Researcher: The target is a DUF167 domain-containing protein from the Patescibacteria group, possibly only one domain of it: MEQTTYIHVRVSTKGRSESIEKKKDTYYITVKEKPERGAANKRVREILAQTLHGNPKEFRLVKGGTSPSKTYLFTNHSHHEN
The binder is a nanobody, numbered sequentially along the chain, and it starts as: QVQLQESGGGLVQAGGSLRLSCAASGSTSSIKSMGWYRQAPGKEREQVAGILGRRTTYYADSVKGRFTISRDNDTVYLQMNSLKPEDTAVYYCAAVLRGFPFEESDVSYWGQGTQVTVSS

A model of the two together, with the target as the first chain:
């Protein structure tokens, strides 16, 4: 069975250190990468995948393109063992 | 199987510092994140700090700027500065095989706990 979940994220770029925090239903992620096309977004997906024990490709950006406030669609697969 | 051994707890005056250590042994190559929880008398256990891999960190709002987590291989450290009486609790090392432990139920292994007491 495949399930989907919306993941709300607030991204800060060009940080001195990398961090993640969850408040309510939002992840606050700081990355060291610049906001330039691809780099920060790629690292954010890697952190989310590590955090939620998934694969970066399972996170599709559906809202907030160049905005720091973003929404990803996370597609869970049935019978994931972890 | 993983076993976690905490050390470094004790009694300290307010404003003082302590450094907690937690050494993991056993099948440690599978540990994805490590961290610290604490439980004060009469309260639920709460996450204090965590580190995913070696570079992504988390701190509870109540300890930001005062506590620093770091990891060296299978040992995680918590440097606690500017301690307050409110920091008095049993501190537990936590290890997670997959993901990051924003919830207590995500923790795979717990240490036995080490008491930290901050007197005013």
């Amino acid at each position: 069975m495949e399930q989907t979940t919306y993941i709300h994220v607030r991204v800060s770029t060009k940080g001195r250190s990398e961090s993640i925090e969850k408040k309510k239903d939002t992840y606050y992620i700081t990355v060291k990468e610049k906001p330039e096309r691809g780099a920060a977004n790629k690292r954010v997906r890697e952190i989310l995948a590590q955090t939620l024990h998934g694969n970066p490709k399972e996170f599709r950006l559906v809202k907030g393109g160049t905005s720091p406030s973003k929404t990803y669609l996370f597609t869970n697969h049935s019978h994931h063992e972890n | 199987q993983v076993q976690l051994q905490e050390s470094g707890g004790g009694l300290v005056q307010a404003g003082g510092s302590l450094r907690l250590s937690c050494a993991a042994s056993g099948s440690t190559s599978s540990i994805k994140s490590m961290g610290w929880y604490r439980q004060a008398p009469g309260k639920e256990r709460e996450q204090v700090a965590g580190i995913l891999g070696r570079r992504t960190t988390y701190y509870a709002d109540s300890v930001k700027g005062r506590f620093t987590i770091s990891r060296d291989n299978d040992t995680v450290y918590l440097q606690m500065n500017s301690l307050k009486p409110e920091d008095t609790a049993v501190y537990y090392c936590a290890a997670v095989l997959r993901g990051f432990p924003f919830e207590e139920s995500d923790v795979s292994y717990w240490g036995q706990g080490t008491q930290v007491t901050v007197s005013s």
Where does it sit?

Modeller: On a face of the target built from the strand residues E18 to K23 and Y27, the helix residues R43, I47, Q50 and T51, and the loop residues H53 and N82. The poses and binding effects discussed here are all computed; plausible as they may be, none has been measured.

In the starting pose, CDR2 of the binder lies along the strand. R55 forms a salt bridge with target E18, T56 hydrogen-bonds to E18, T57 pairs backbone to backbone with E18 and I20, and Y58 rests on E21. L52 covers Q50. Just outside the loop, D61 and K64 form salt bridges with K23 and E21. From CDR3, R98 lies against H53, while F100 and F102 cover I20, with F102 also reaching E21, K22, Y27 and T51.

Researcher: Start with CDR2. T56 touches E18, S19 and I20. Is predicted binding lower or higher after T56I?

Modeller: Higher, by a plain margin in the predictions. The threonine's hydrogen bond to E18 disappears, and R55 no longer packs on E18, though its salt bridge stays. In exchange, I56 lies against S19, I20 and I47. A likely reason is that a larger, greasy side chain suits the two target isoleucines better than a small polar one. T56I is carried forward, so this mutant is now the incumbent.

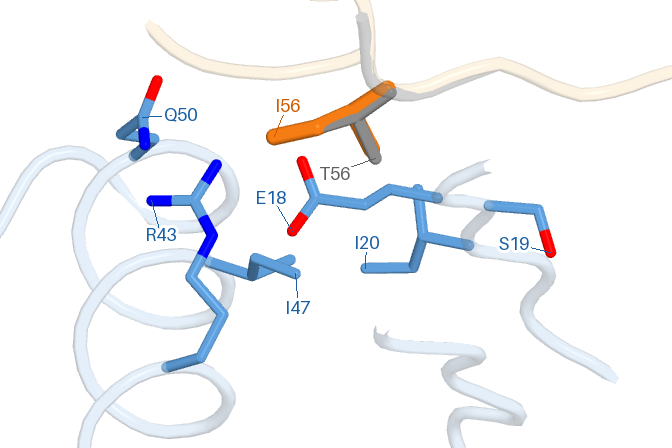
T56I in close-up, with the old side chain gray, the new one orange and target residues including S19, I20 and I47 blue. Throughout, dashed lines are the polar contacts of just the one model drawn; some don't hold up in repeat predictions, and the text doesn't count them.

Researcher: Now CDR3, on the incumbent. What is the predicted effect of F102D on complex formation?

Modeller: Complex formation is predicted to be strongly disfavoured. F102 spreads over target I20, E21, K22, Y27 and T51. With D102, the model no longer settles on a pose it can trust. The substitution swaps a large aromatic ring for a small, charged group, which probably cannot cover I20 and Y27, and its negative charge would sit near that of E21. The incumbent keeps F102.

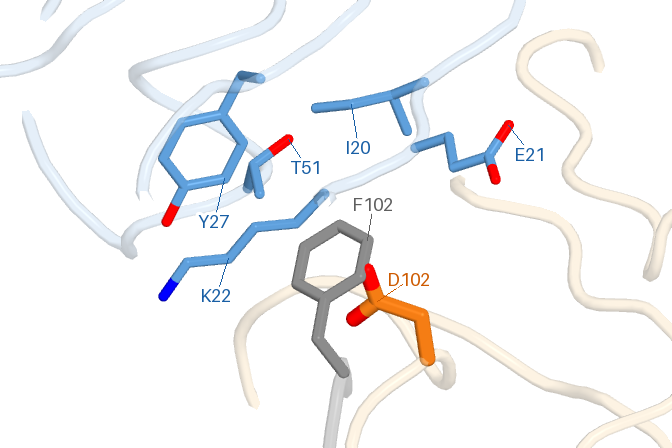
F102D laid onto the earlier design's pose, with target residues I20, E21, K22, Y27 and T51.

Researcher: Next a double mutant, I56L/R98G, one substitution in CDR2 and one in CDR3. Is predicted binding preserved, improved or reduced?

Modeller: Reduced, plainly. In the incumbent, I56 packs against S19, I20 and I47, and R98 lies on H53. The mutant has no reliable pose, so its new contacts cannot be read. Glycine has no side chain to offer H53, while leucine is as greasy as isoleucine, but the pair alone cannot show which change matters. Neither is kept.

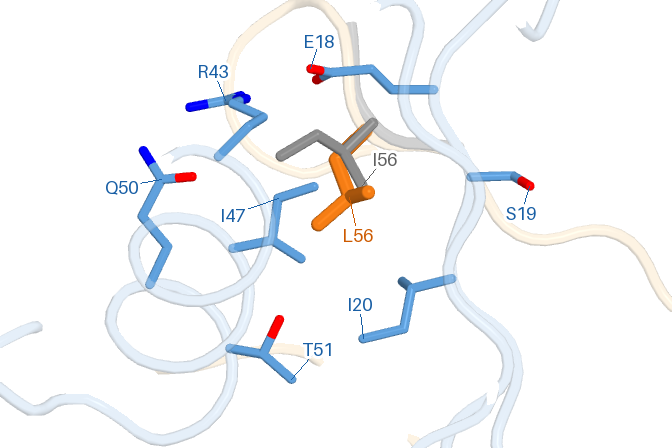
I56L from the double mutant, with target residues including S19, I20 and I47.

Researcher: Then take I56L alone, with R98 left in place. Is that variant predicted to be a stronger binder than the incumbent?

Modeller: No, weaker, and again plainly so. This isolates the leucine: it is unfavourable by itself, and the double mutant fell in the same broad range. Isoleucine and leucine match in size and greasiness but branch at different points, so the fit against S19, I20 and I47 may depend on shape. That is an inference, since the mutant's pose is not dependable. I56 stays.

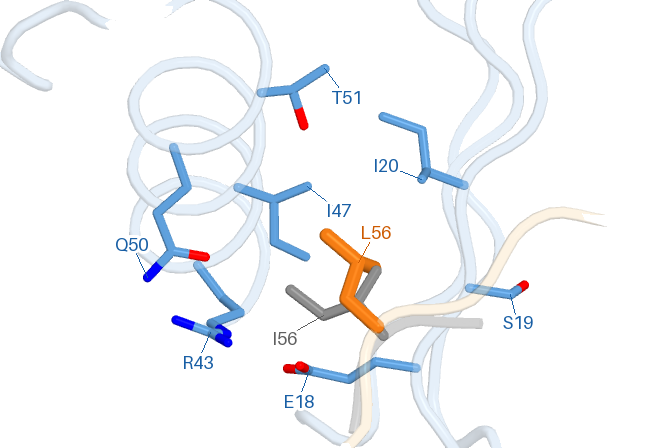
I56L as a single substitution, with target residues including S19, I20 and I47.

Researcher: A triple mutant: R55Y in CDR2, with F100L and F102S in CDR3. Does it make a better or a worse binder?

Modeller: A much worse one, by prediction. Three contacts change together. R55 has its salt bridge with E18, although target K32 and R43 place like charge nearby. F100 packs on I20 and pairs through its backbone with T51, and F102 covers the wider patch around I20 and Y27. Serine is far too small to replace that ring, which probably contributes, but the shares of the three cannot be separated. No trusted pose emerges, and the incumbent stands.

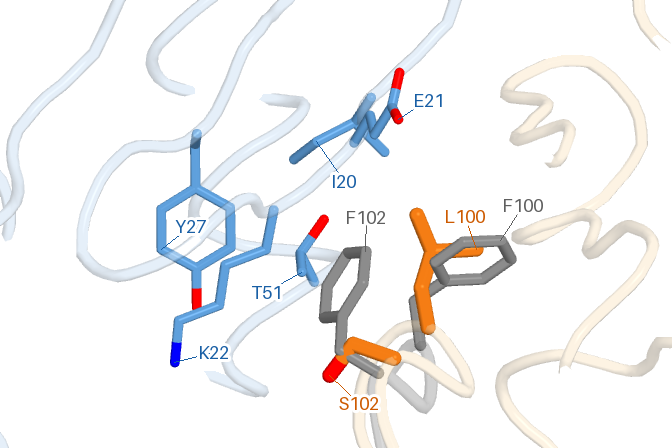
F100L and F102S from the triple mutant, with target residues I20, E21, K22, Y27 and T51.

Researcher: True or false: R55F alone would boost the predicted affinity for the target.

Modeller: False; predicted affinity goes down, and by a large margin. Here position 55 is tested by itself. Phenylalanine is bulky but uncharged, so it cannot keep the arginine's salt bridge with E18. Losing that charge pairing is the likeliest reason, even though removing the arginine also takes a positive charge away from K32 and R43. The model finds no dependable pose, and R55 remains.

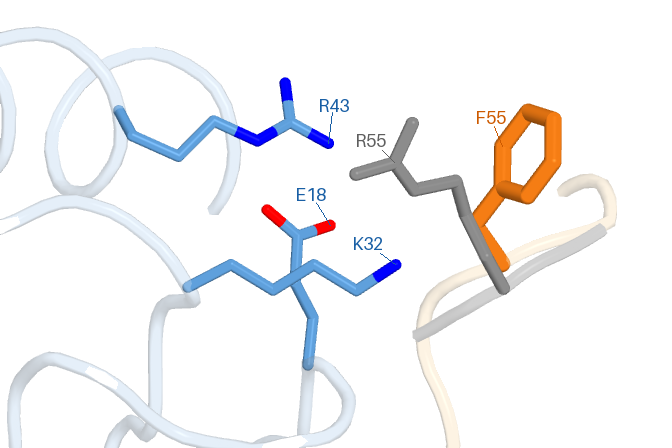
R55F in close-up, with target residues E18, K32 and R43.

Researcher: Consider S33A/I56L, which joins a CDR1 substitution to the leucine already seen. Is predicted binding lower or higher?

Modeller: Lower, by a large margin. S33 makes no steady contact with the target, whereas I56 holds S19, I20 and I47. The leucine alone gave a plain drop, and this pair falls further, so S33A may add harm of its own. The contacts do not say how, and the pose is not one to rely on. Both original residues stay.

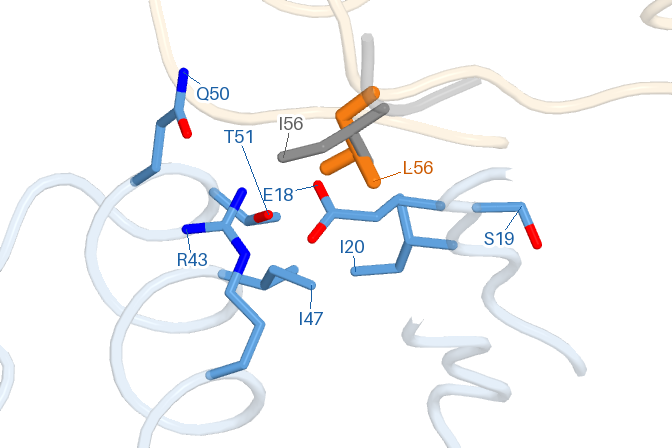
I56L from the S33A/I56L mutant, with target residues including S19, I20 and I47.

Researcher: Back to CDR3, where R98 meets H53. What does R98D do to complex formation, by prediction?

Modeller: Complex formation is predicted to be strongly disfavoured. R98 is long and positively charged, and it lies along H53. Aspartate is short and negatively charged, so it both reverses the charge and loses reach, and either could account for the drop. The pose is too uncertain to tell them apart. R98 is retained.

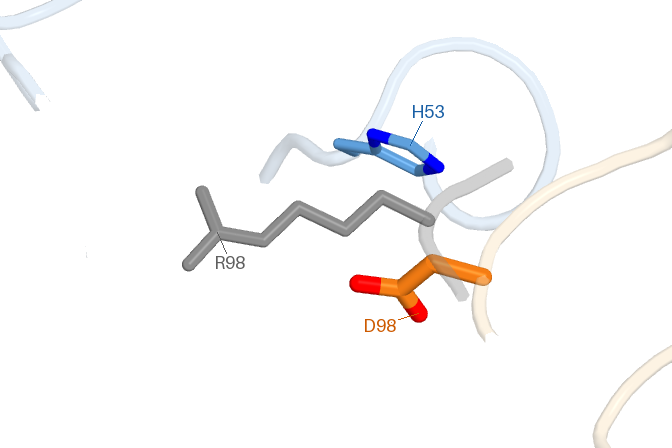
R98D in close-up, with target residue H53.

Researcher: Another triple mutant: R55H, R98Q and F102Q. Is predicted binding preserved, improved or reduced?

Modeller: Reduced, and heavily. The substitutions touch the salt bridge to E18, the contact with H53 and the broad aromatic patch over I20, E21, K22, Y27 and T51. Glutamine has some length but is polar and lacks a ring, so it is probably a poor stand-in for F102. Even so, the drop belongs to the three together, and no pose is trusted. The incumbent is unchanged.

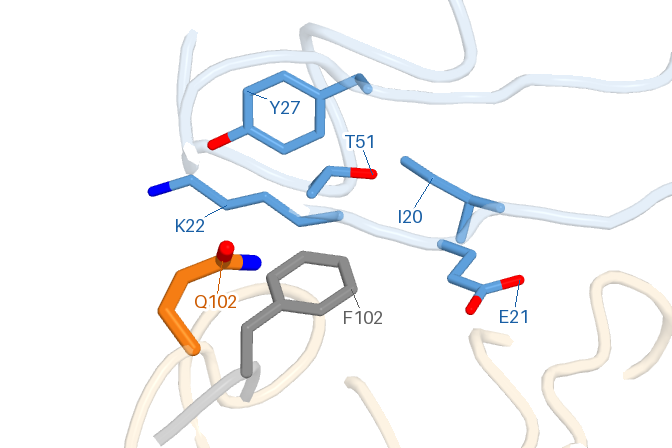
F102Q laid onto the earlier design's pose, with target residues I20, E21, K22, Y27 and T51.

Researcher: Y58 rests on E21 at the end of CDR2. Is Y58H predicted to be a stronger binder than the incumbent?

Modeller: No, weaker, by a plain margin. H58 still touches E21, but the contacts shift elsewhere. R98 leaves H53, F100 loses its backbone pairing with T51, and F102 no longer reaches E21. There are gains too: the binder's own K32 packs on H53, the backbone of G99 hydrogen-bonds to H53, and F100 reaches K22. Histidine is smaller and more polar than tyrosine, which may be why the exchange does not pay. Y58 stays.

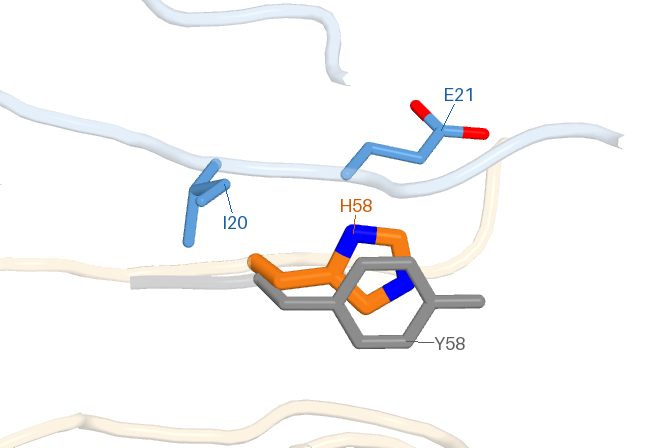
Y58H in close-up, with target residues I20 and E21.

Researcher: Three neighbours in CDR2 change at once in R55N/I56H/Y58R. Is that a better or a worse binder?

Modeller: Far worse, as predicted. R55 gives up its salt bridge with E18, I56 its greasy contact with S19, I20 and I47, and Y58 its place on E21. An arginine at 58 could in principle suit the negative E21, but any such benefit is hidden inside the combined loss. Polar histidine is an unlikely match for the two target isoleucines. The pose cannot be relied on, and nothing is carried forward.

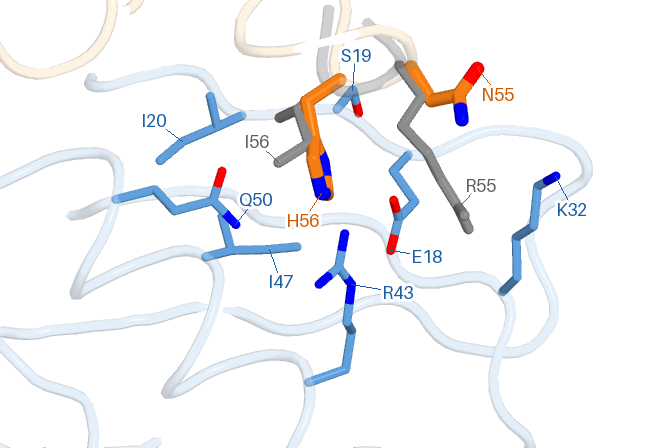
R55N and I56H laid onto the earlier design's pose, with target residues including E18, I20, K32 and I47.

Researcher: True or false: R98K would boost the predicted affinity.

Modeller: True; predicted affinity goes up, by a plain margin. K98 lies against H53 just as R98 did, so the listed contacts do not explain the gain. What can be said is that lysine keeps the positive charge and much of the length, both of which aspartate lacks. R98K joins T56I in the new incumbent.

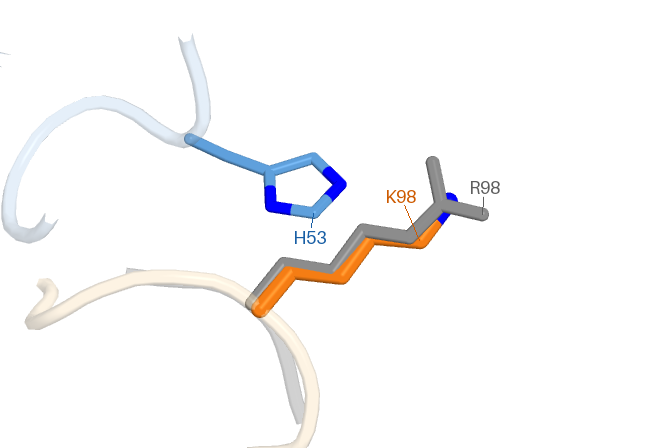
R98K in close-up, with target residue H53.

Researcher: On that incumbent, Y59L at the end of CDR2 is paired with S108D, late in CDR3. Is predicted binding lower or higher?

Modeller: Higher, again plainly. Neither position has a steady contact with the target, before or after. The one listed change is elsewhere: K98 now also packs on N82. Whether that causes the gain is unclear, and the two substitutions cannot be credited separately. Both are carried forward, alongside T56I and R98K.

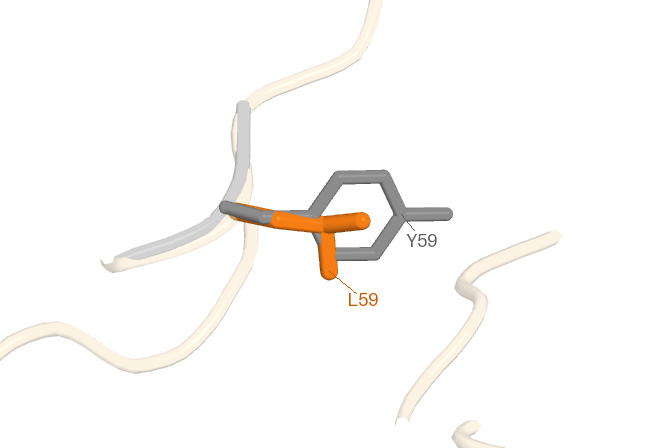
Y59L from the double mutant, with no target residue close enough to be drawn.

Researcher: Y58F removes only the tyrosine's hydroxyl. What does it do to complex formation, by prediction?

Modeller: It is predicted to leave complex formation essentially unaffected. F58 keeps the contact with E21, while K98 loses its contact with N82. The aromatic ring is retained, so the hydroxyl seems to matter little here. With no clear gain, the incumbent keeps Y58.

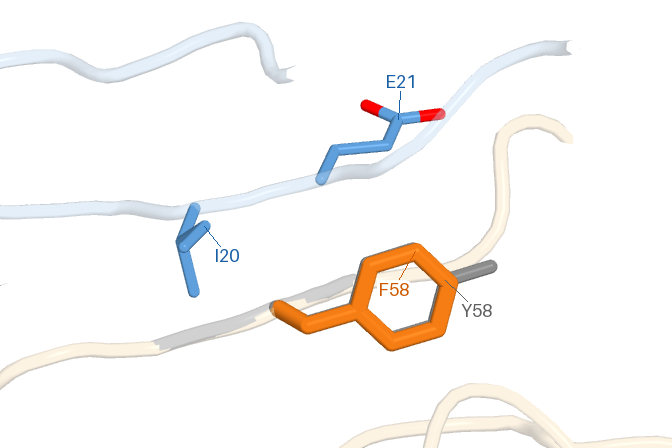
Y58F as a single substitution, with target residues I20 and E21.

Researcher: Now Y58F returns with R54D in CDR2 and V96A at the start of CDR3. Is predicted binding preserved, improved or reduced?

Modeller: Improved, by a plain margin. F58 still packs on E21, and positions 54 and 96 have no steady target contact before or after. Since Y58F alone was about neutral, the gain probably involves R54D, V96A or the combination, but the contacts do not show how. All three are carried forward.

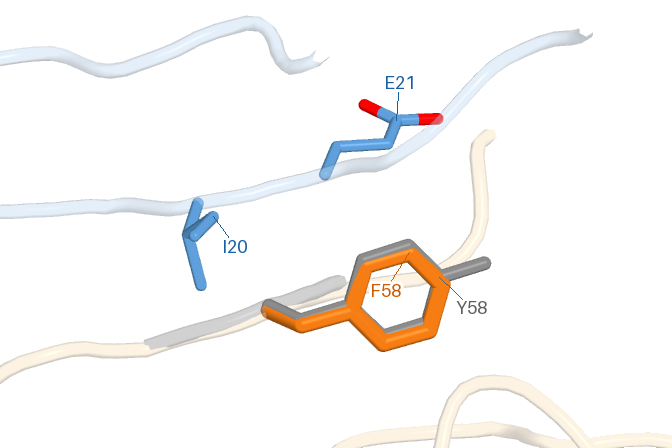
Y58F from the triple mutant, with target residues I20 and E21.

Researcher: G99 sits between K98 and F100 in CDR3. Is G99N predicted to be a stronger binder than the incumbent?

Modeller: No, far weaker. G99 only grazes Q50, T51 and H53, and N99 grazes the same three plus the target's L52, so the contacts hardly explain so large a drop. Glycine's lack of a side chain may be what this tight spot needs, since asparagine adds bulk. G99 stays.

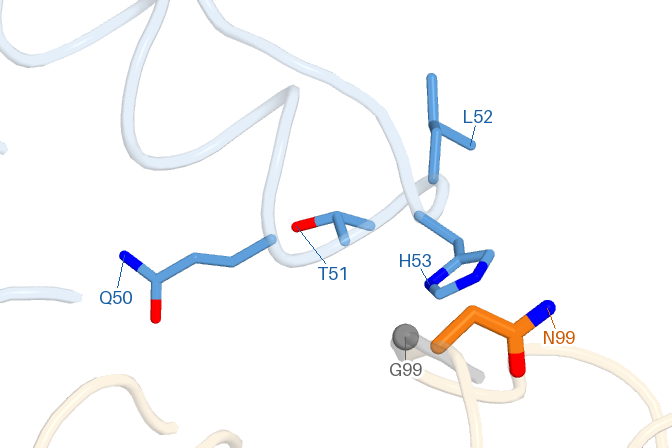
G99N in close-up, with target residues Q50, T51, L52 and H53.

Researcher: Which design is best overall, then?

Modeller: The incumbent from the R54D/Y58F/V96A mutant. Relative to the start it carries R54D, T56I, Y58F, Y59L, V96A, R98K and S108D, and its predicted binding is far better than the starting design's. Its sequence is: QVQLQESGGGLVQAGGSLRLSCAASGSTSSIKSMGWYRQAPGKEREQVAGILGDRITFLADSVKGRFTISRDNDTVYLQMNSLKPEDTAVYYCAAALKGFPFEESDVDYWGQGTQVTVSS

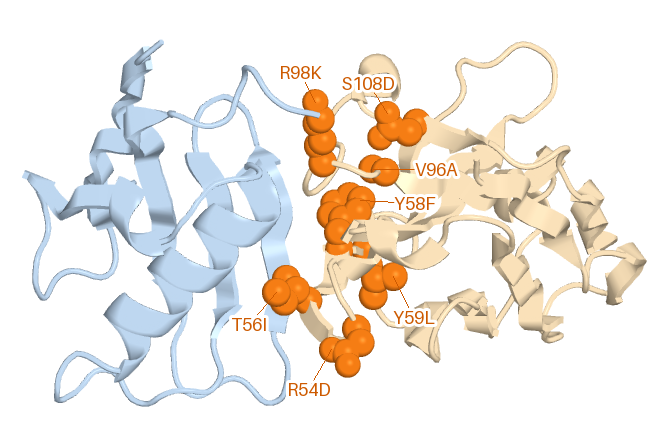
The whole final complex, with the target pale blue, the binder pale orange and the side chains that differ from the start shown as orange spheres.

Researcher: What does this target want from a binder?

Modeller: The predictions favour a greasy core flanked by charge. At 102, keep a large aromatic: aspartate alone is heavily penalised, and serine and glutamine appear only in combinations that fail badly. At 56, they favour isoleucine over threonine and leucine against S19, I20 and I47; histidine was tried only in a poor combination. At 58, an aromatic ring over E21 serves well, with phenylalanine and tyrosine about equal and histidine worse.

At 98, a long, positive side chain beside H53 is favoured, lysine over arginine, and a negative one is to be avoided. At 99, glycine is favoured over asparagine. At 55, arginine is best left alone: phenylalanine is far worse by itself, and tyrosine, histidine and asparagine sit in failing combinations. The salt bridge with E18 is the likely reason, but it is not among the final pose's main contacts, so that explanation stays tentative.

Around these, T57 pairs with E18 and I20, D61 with K23, K64 with E21, and the backbone of F100 with T51. None of T57, D61 or K64 was varied, so keeping them is a cautious choice. The gains involving 54, 59, 96 and 108 came in groups and without direct contacts, so they are worth testing singly before being treated as rules.